The target is a bacterial DUF3303 domain-containing protein.

Target sequence: MRMLLKVQMEVEAANRAIKDGSLPKIIQRFTEAAKPEGVWFTALGGKRTMVAVFDLASTAQIPPLAEPFFTELNASFEINPAMDAADLQAGLSKL

Starting nanobody (VHH), numbered sequentially along the chain: DVQLVESGGGLVQAGGSLRLSCAASGFTLKNYYVYWGRQAPGKGREWVSGIIVAINLIAYASSVKGRFTISRDNAKNTLYLQMNNLKPEDTALYYCAKYDSDGGDDRDYWGQGTQVTVSS

Predicted complex (target, then binder):
Amino acid sequence: MRMLLKVQMEVEAANRAIKDGSLPKIIQRFTEAAKPEGVWFTALGGKRTMVAVFDLASTAQIPPLAEPFFTELNASFEINPAMDAADLQAGLSKL
Amino acid sequence: DVQLVESGGGLVQAGGSLRLSCAASGFTLKNYYVYWGRQAPGKGREWVSGIIVAINLIAYASSVKGRFTISRDNAKNTLYLQMNNLKPEDTALYYCAKYDSDGGDDRDYWGQGTQVTVSS
């Protein structure tokens, strides 16, 4: 199932992770596990934010995907099903 | 059978330049986070620069920003560090590393390192 992920990193935790080089390790761990079709970096609510789109094979994958962001970045982890244009059109055609 | 072999170190005068190479075997760079670290005499290891190759995400330590440039050649499976405007405080053993998060176990694989000595 295609998912939209938003990870908002706590400001001081992200600052430390950038300075000591651990932020790339956390991101690599996610990209290896989730193999996202896209990853973007932005700022939301004044916090460094990773946005990703990936295929979730099982909800059992959510805790191990989220844990490094929670424990190392004190981050929020928001995940939702996402529709592309074809998915939306298919859904709208059934109204 | 993961191997990382660094080369390109040596003695250089302050203000000079060196280019380090890290030849990787037993894995493909494009799938991993790879990075350079250094260890000065009597000090701990210091992260210098890294790249998440799959998404082309590059990061630098503040002490080297604007002077050092990380790059790679995926066809040669080789990581590079261009070091410009070298300072005596850059003197260290430089090593490349592969971060491995496969199977949920975190580990780093290290090369033997190449010595960089910057004379004043």

All structures and binding outcomes described here come from computation, and none has been measured.

## Trial 1: Tyr35Lys and Ile52Phe

Tyr35Lys in the binder's CDR1, with Ile52Phe in CDR2, is predicted to weaken binding greatly. In the starting design, Tyr35 lies against target Lys25, and Ile52 covers Pro24, Ile27 and Gln28 on the same helix. The variant has no reliable bound structure. Repulsion between the lysines or crowding by the new ring could be responsible, and neither swap is kept.

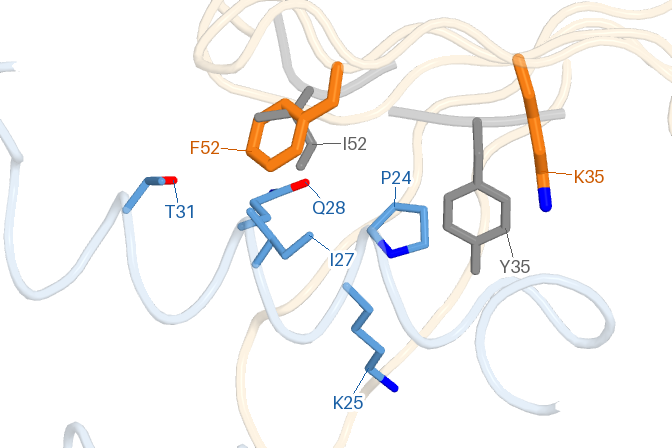
Ile52Phe and Tyr35Lys are shown with old side chains in gray, new ones in orange, and target Pro24, Lys25, Ile27 and Gln28 in blue. Each close-up shows one of several predicted models, with close polar atoms joined by dashes; only those that persist from model to model count as bonds in the text.

## Trial 2: Tyr99Phe and Ser101Ala

With Tyr99Phe and Ser101Ala in CDR3, predicted affinity rises. Position 99 still rests on target Lys25 and Gln28, and position 101 on Arg29. Each swap removes a hydroxyl, which may suit contact with the carbon stems of these polar side chains, though their contributions cannot be separated. Both carry forward into the best design so far.

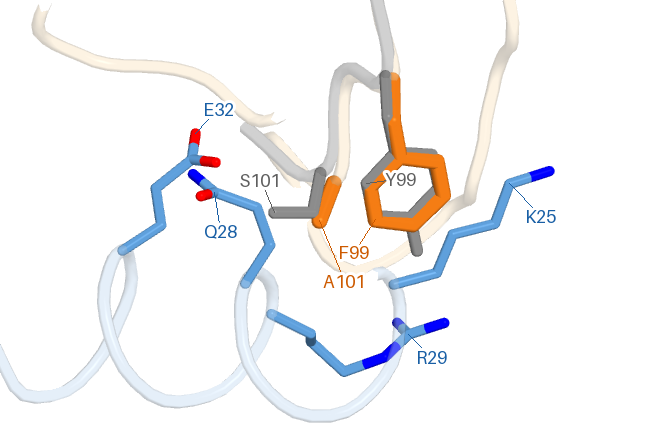
Tyr99Phe and Ser101Ala appear with target Lys25, Gln28, Arg29 and Glu32.

## Trial 3: Ile52Thr and Asp102Ser

Ile52Thr in CDR2 and Asp102Ser in CDR3 lower predicted affinity sharply. Ser102 replaces a like-charge approach to target Glu32 with a backbone hydrogen bond, but Thr52 keeps only Pro24, losing Ile27 and Gln28. Binder Val53 and Ala54 gain contacts, while Asn31, Ile55 and Leu57 lose some. A polar group at 52 may unsettle the packing enough to outweigh any charge relief. The pair is dropped.

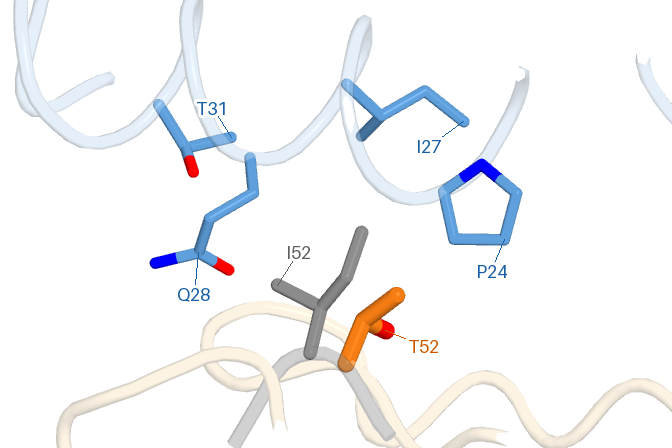
Ile52Thr is drawn with target Pro24, Ile27, Gln28 and Thr31.

## Trial 4: Tyr35Asn and Leu57Ile

Combining Tyr35Asn with Leu57Ile in CDR2 is predicted to diminish binding greatly. Ile57 meets target Phe41 as leucine does, but the short Asn35 gives up tyrosine's contact with Lys25. Binder Ile52 and Ile55 also part from target Gln28 and Thr31, respectively. The missing ring is a plausible cause, although it is not tested alone. Neither swap stays.

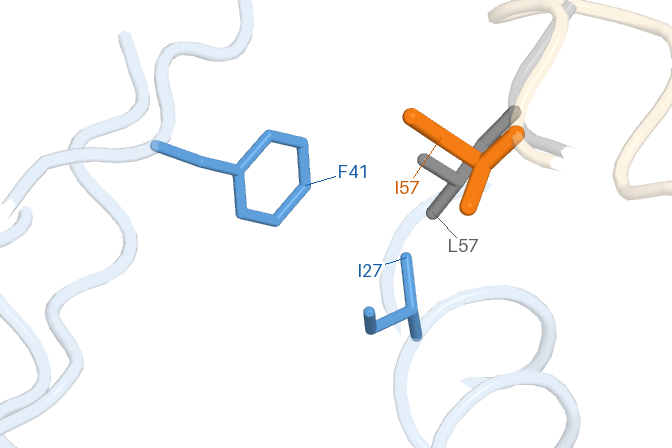
Leu57Ile is shown beside target Ile27 and Phe41.

## Trial 5: Phe99Gly and Asp106Glu

After Phe99Gly and Asp106Glu in CDR3, predicted affinity is far lower. Beforehand, Phe99 lies on target Lys25 and Gln28, and Asp106 forms a salt bridge with Arg29. The variant cannot be placed with confidence. Glutamate keeps the charge at a longer reach, whereas glycine removes a packing surface and may loosen the loop. Both are discarded.

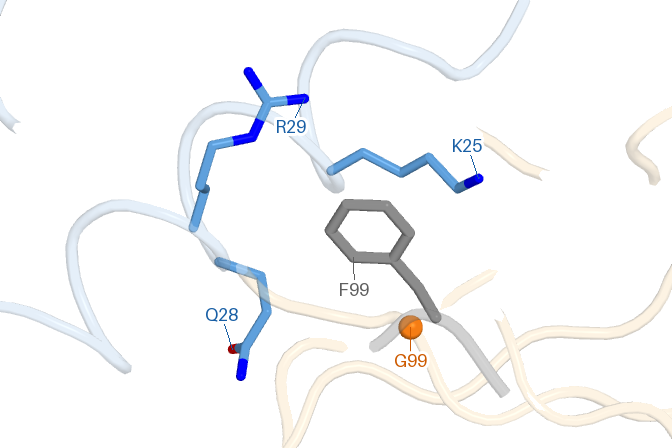
Phe99Gly appears with target Lys25, Gln28 and Arg29.

## Trial 6: Tyr33Trp

Tyr33Trp in CDR1 is predicted to weaken binding. Tryptophan preserves the packing on target Pro24, Lys25 and Gln28 and the backbone hydrogen bond to Gln28. Framework Trp47 gains a hydrogen bond to the backbone of target Lys19, but binder Ile52 leaves Pro24 and Leu57 leaves Phe41. The larger ring seems to fit at its neighbours' expense, so tyrosine stays.

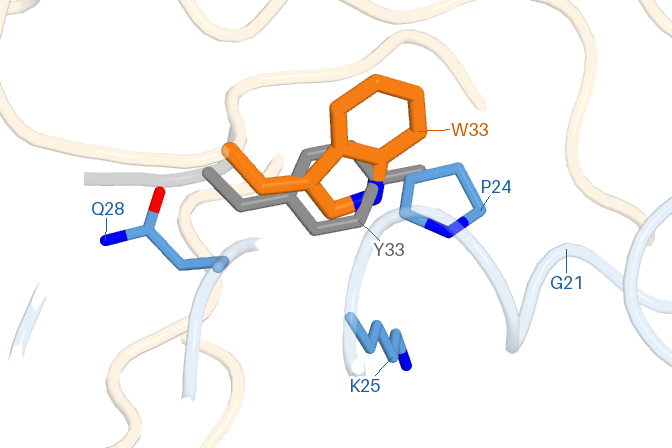
Tyr33Trp is drawn with target Gly21, Pro24, Lys25 and Gln28.

## Trial 7: Asn31Leu and Phe99Asp

With Asn31Leu in CDR1 and Phe99Asp in CDR3, predicted affinity falls steeply. Both original residues engage target Gln28, Asn31 through a backbone hydrogen bond and Phe99 through packing that extends to Lys25. No dependable complex emerges to show what replaces them. Losing the ring or altering CDR1's shape may contribute, and the pair is set aside.

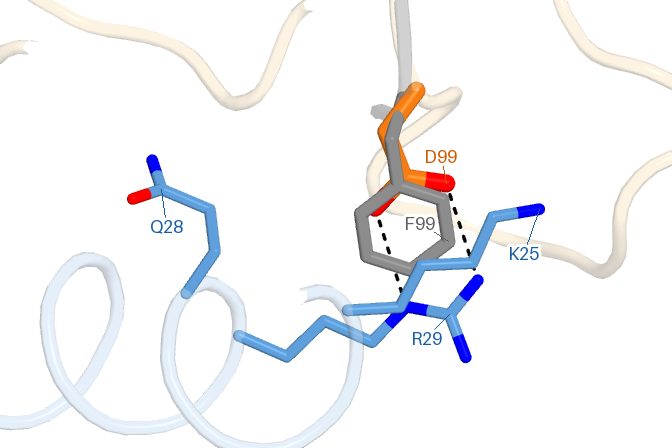
Phe99Asp is shown with target Lys25, Gln28 and Arg29.

## Trial 8: Phe99Trp and Asp102His

The CDR3 swaps Phe99Trp and Asp102His are predicted to diminish binding. Trp99 reaches target Arg29 as well as Lys25 and Gln28, and His102 settles against Glu32 without aspartate's negative charge. However, binder Tyr35 loses touch with Lys25. The added bulk may disturb more useful packing than it creates, and neither swap is retained.

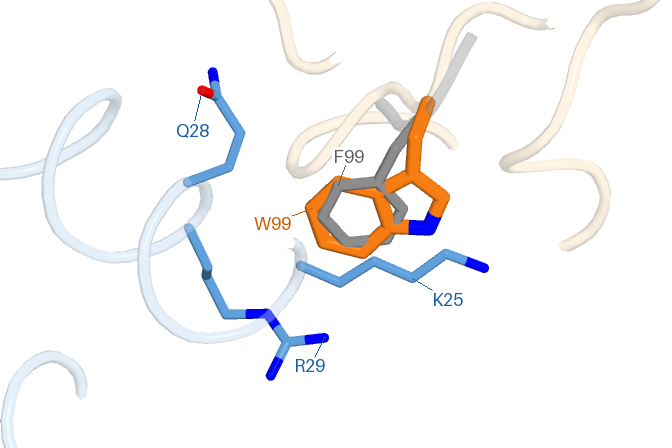
Phe99Trp appears beside target Lys25, Gln28 and Arg29.

## Trial 9: Ile52Val

Ile52Val in CDR2 is predicted to strengthen binding. Valine keeps target Pro24 and Gln28 but no longer reaches Ile27, while binder Ile55 gains contact with Val39 on a target strand. A side chain that is smaller, yet still branched and nonpolar, may let the loop sit more comfortably against the target. Val52 joins the best design so far.

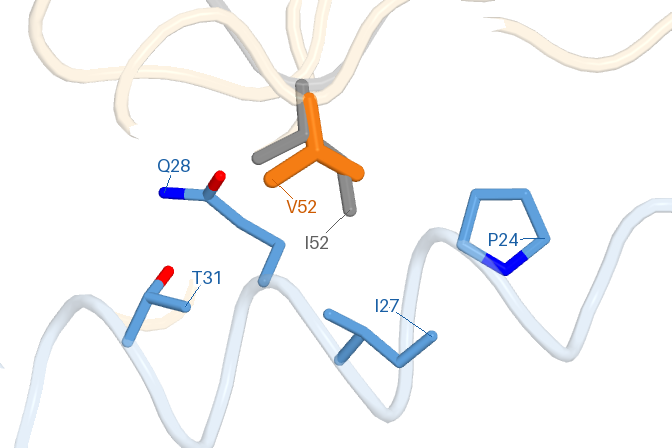
Ile52Val is drawn with target Pro24, Ile27, Gln28 and Thr31.

## Trial 10: Tyr32Ser and Leu57Tyr

Tyr32Ser in CDR1 and Leu57Tyr in CDR2 together are predicted to boost binding. Binder Tyr32 only grazes target Gln28 and Glu32, and serine just brushes Gln28. Position 57 shifts from target Ile27 and Phe41 to Pro24 and Ile27, and binder Asp100 no longer sits near Glu32. Ring packing against proline and reduced repulsion could both help. Both swaps carry forward.

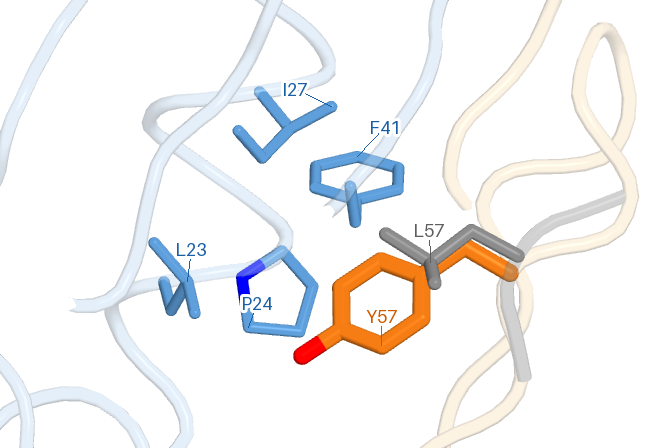
Leu57Tyr is shown with target Leu23, Pro24, Ile27 and Phe41.

## Trial 11: Asp108Trp

Asp108Trp in CDR3 leaves predicted affinity far lower. The salt bridge to target Lys25 becomes simple packing, and binder Tyr35 loses that lysine too, although Trp47 picks up target Asp20. Because this swap is made alone, it suggests that Lys25 is much better served by a compact, negatively charged partner here than by a large ring. Asp108 stays.

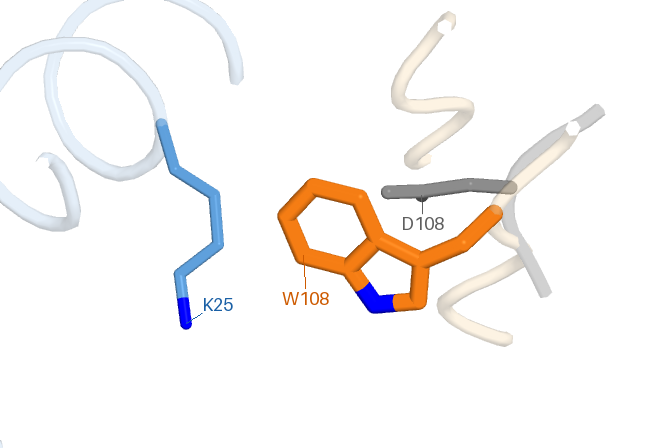
Asp108Trp appears next to target Lys25.

## Trial 12: Tyr57Arg and Phe99Met

Pairing Tyr57Arg with Phe99Met is predicted to weaken binding severely. In the best design so far, Tyr57 covers target Pro24 and Ile27, and Phe99 spans Lys25, Gln28 and Arg29. The variant's placement is too uncertain to read contacts from. Arginine's charge would plausibly suit the nonpolar patch poorly, but this trial alone cannot separate the swaps. Neither is kept.

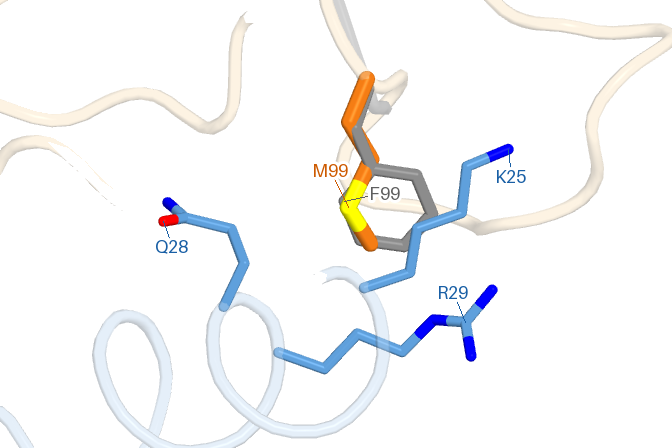
Phe99Met is drawn with target Lys25, Gln28 and Arg29.

## Trial 13: Phe99Asp

With Phe99Asp alone, predicted affinity falls. Aspartate still touches target Lys25 and forms a salt bridge with Arg29, and binder Trp47 gains Asp20, but position 99 no longer packs against Gln28. The new charge pair apparently does not repay the loss of a broad nonpolar surface across the helix. Phe99 remains.

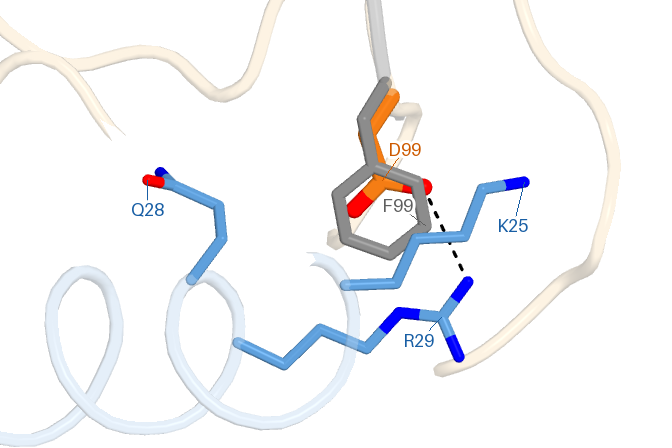
Phe99Asp is shown alongside target Lys25, Gln28 and Arg29.

## Trial 14: Ser32Asp and Val52Met

Ser32Asp and Val52Met are predicted to diminish binding sharply. Binder Asp32 hydrogen-bonds to target Gln28 but brings its charge close to target Glu32. Met52 keeps valine's partners, Pro24 and Gln28. Binder Tyr33, Trp47 and Ile55 find new contacts, yet Gln28 loses its hydrogen bond with Asn31 and its packing with Tyr33. Repulsion, the longer side chain or both may shift the interface, and the pair is dropped.

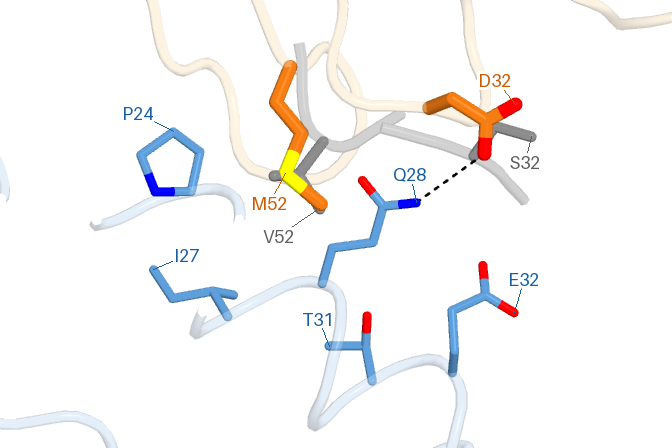
Val52Met and Ser32Asp appear with target Pro24, Ile27, Gln28 and Glu32.

## Trial 15: Phe99Met

Phe99Met by itself leaves predicted affinity essentially unchanged. Methionine holds target Lys25 and Gln28 but misses Arg29, while binder Asp105 gains a salt bridge to Lys25. An aromatic ring therefore seems dispensable here, which points to Tyr57Arg as the likely main liability in trial 12. The best design so far keeps Phe99.

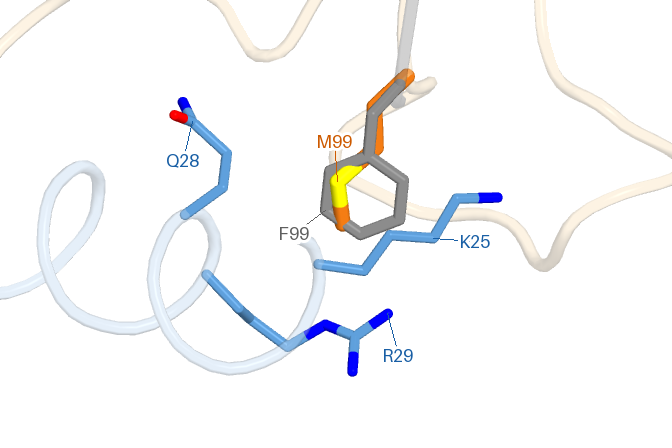
Phe99Met is shown beside target Lys25, Gln28 and Arg29.

## Trial 16: Tyr33Gln

After Tyr33Gln, predicted affinity falls a long way. Glutamine retains target Pro24 and Gln28, including the backbone hydrogen bond, but loses Lys25. Binder Trp47 and Val52 gain contacts with Asp20 and Ile27, respectively, while Asp100 again approaches the like-charged target Glu32. A flexible amide probably covers the helix less well than a flat ring, so Tyr33 stays.

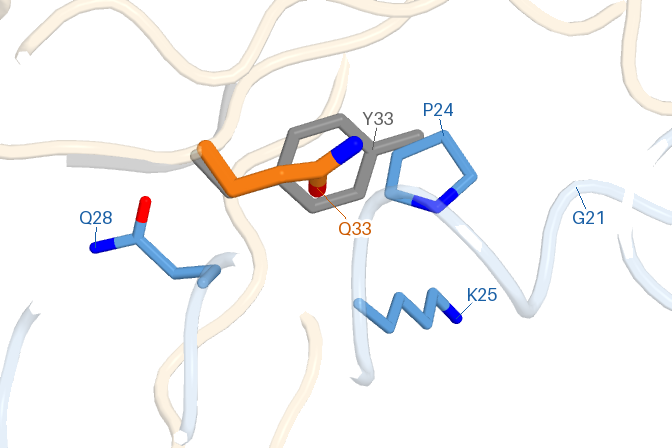
Tyr33Gln is drawn with target Gly21, Pro24, Lys25 and Gln28.

## Trial 17: Phe99Leu and Asp108Leu

Phe99Leu and Asp108Leu together give much lower predicted affinity. Leu99 reaches only target Lys25, giving up Gln28 and Arg29. Leu108 makes no lasting contact in place of the salt bridge, and binder Tyr35 again separates from Lys25. The resemblance to trial 11 implicates the lost aspartate, though reduced coverage at 99 may add to it. Both are discarded.

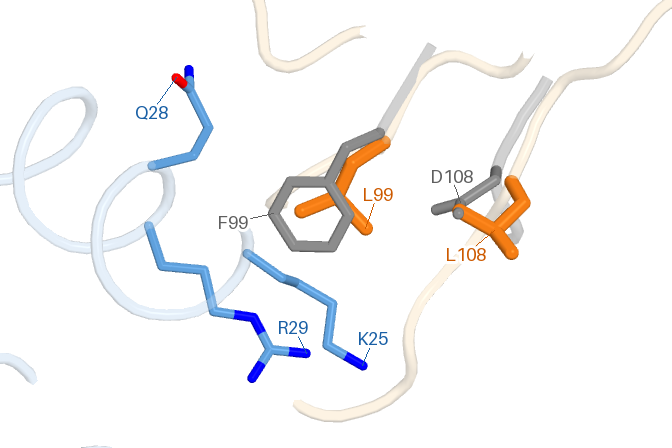
Phe99Leu and Asp108Leu appear with target Lys25, Gln28 and Arg29.

## Trial 18: Tyr33Asn and Tyr35Met

The CDR1 swaps Tyr33Asn and Tyr35Met are predicted to weaken binding greatly. Both tyrosines lean on target Lys25, and Tyr33 also engages Pro24 and Gln28. Without them, no trustworthy bound arrangement is found. Removing both rings probably strips away much of the surface that supports the helix, and neither swap is retained.

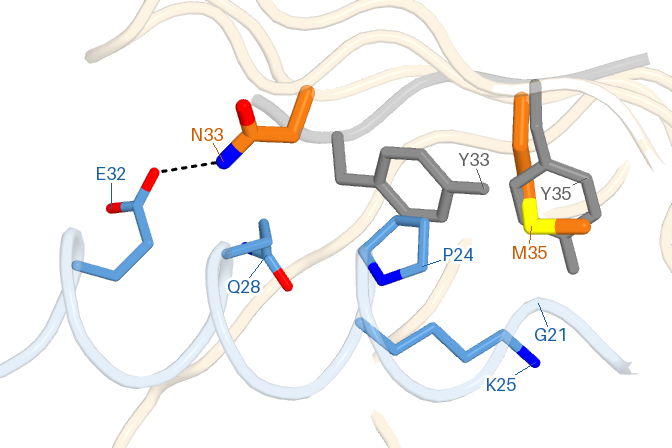
Tyr33Asn and Tyr35Met are shown with target Gly21, Pro24, Lys25 and Gln28.

## Trial 19: Tyr33Phe and Ala101Ser

With Tyr33Phe and Ala101Ser, predicted affinity is lower. Phe33 keeps all of tyrosine's contacts. Ser101 exchanges alanine's backbone hydrogen bond to target Arg29 for packing there and a hydrogen bond to Glu32, and binder Trp47 gains Asp20. These contacts do not explain the decline, and the pair is not carried forward.

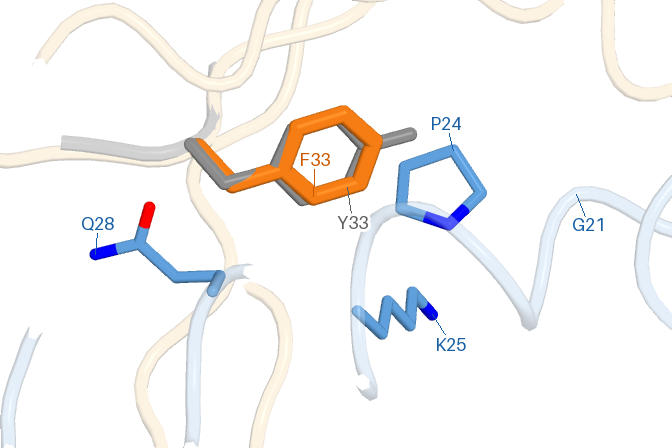
Tyr33Phe is drawn with target Gly21, Pro24, Lys25 and Gln28.

## The best design overall

The highest-ranked variant comes from trial 10 and carries Tyr32Ser, Ile52Val, Leu57Tyr, Tyr99Phe and Ser101Ala. Its predicted affinity is far higher than the starting design's, and its interface is modelled with confidence.

Final sequence: DVQLVESGGGLVQAGGSLRLSCAASGFTLKNSYVYWGRQAPGKGREWVSGIVVAINYIAYASSVKGRFTISRDNAKNTLYLQMNNLKPEDTALYYCAKFDADGGDDRDYWGQGTQVTVSS

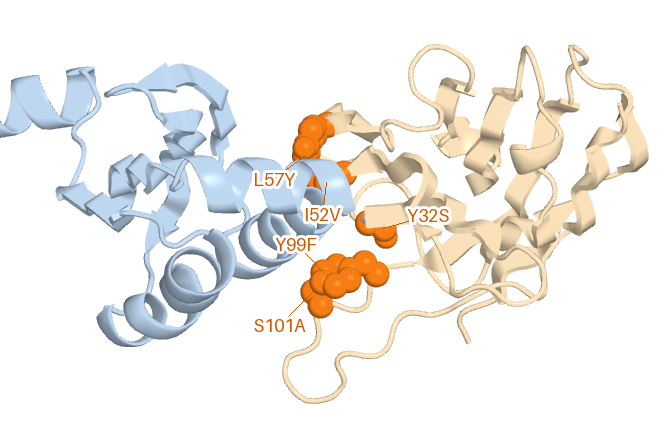
The whole final complex shows the target in pale blue and the binder in pale orange, with side chains that differ from the start as orange spheres.

## What this target wants from a binder

The predictions favor a binder that covers the target helix from Pro24 to Arg29, especially Lys25 and Gln28. In CDR1, they favor Tyr33 lying across the helix, Tyr35 against Lys25, and backbone hydrogen bonds from positions 31 and 33 to Gln28. In CDR2, they favor a small, nonpolar valine at 52, with Ile55 reaching target Thr31, Val39 and Phe41. Tyrosine at 57, over Pro24 and Ile27, does well together with serine at binder position 32. In CDR3, the preference is for phenylalanine or methionine at 99, accompanied by alanine at 101, and for Asp108 paired with target Lys25.

The predictions disfavor a larger ring or an amide at 33, aspartate at 99, and hydrophobic replacements for Asp108. Evidence from paired swaps, which is less direct, also argues against replacing Tyr35, polar or bulkier residues at 52, arginine at 57, and added negative charge near target Glu32. Extra contacts tend not to raise predicted affinity when they cost the existing packing on the helix.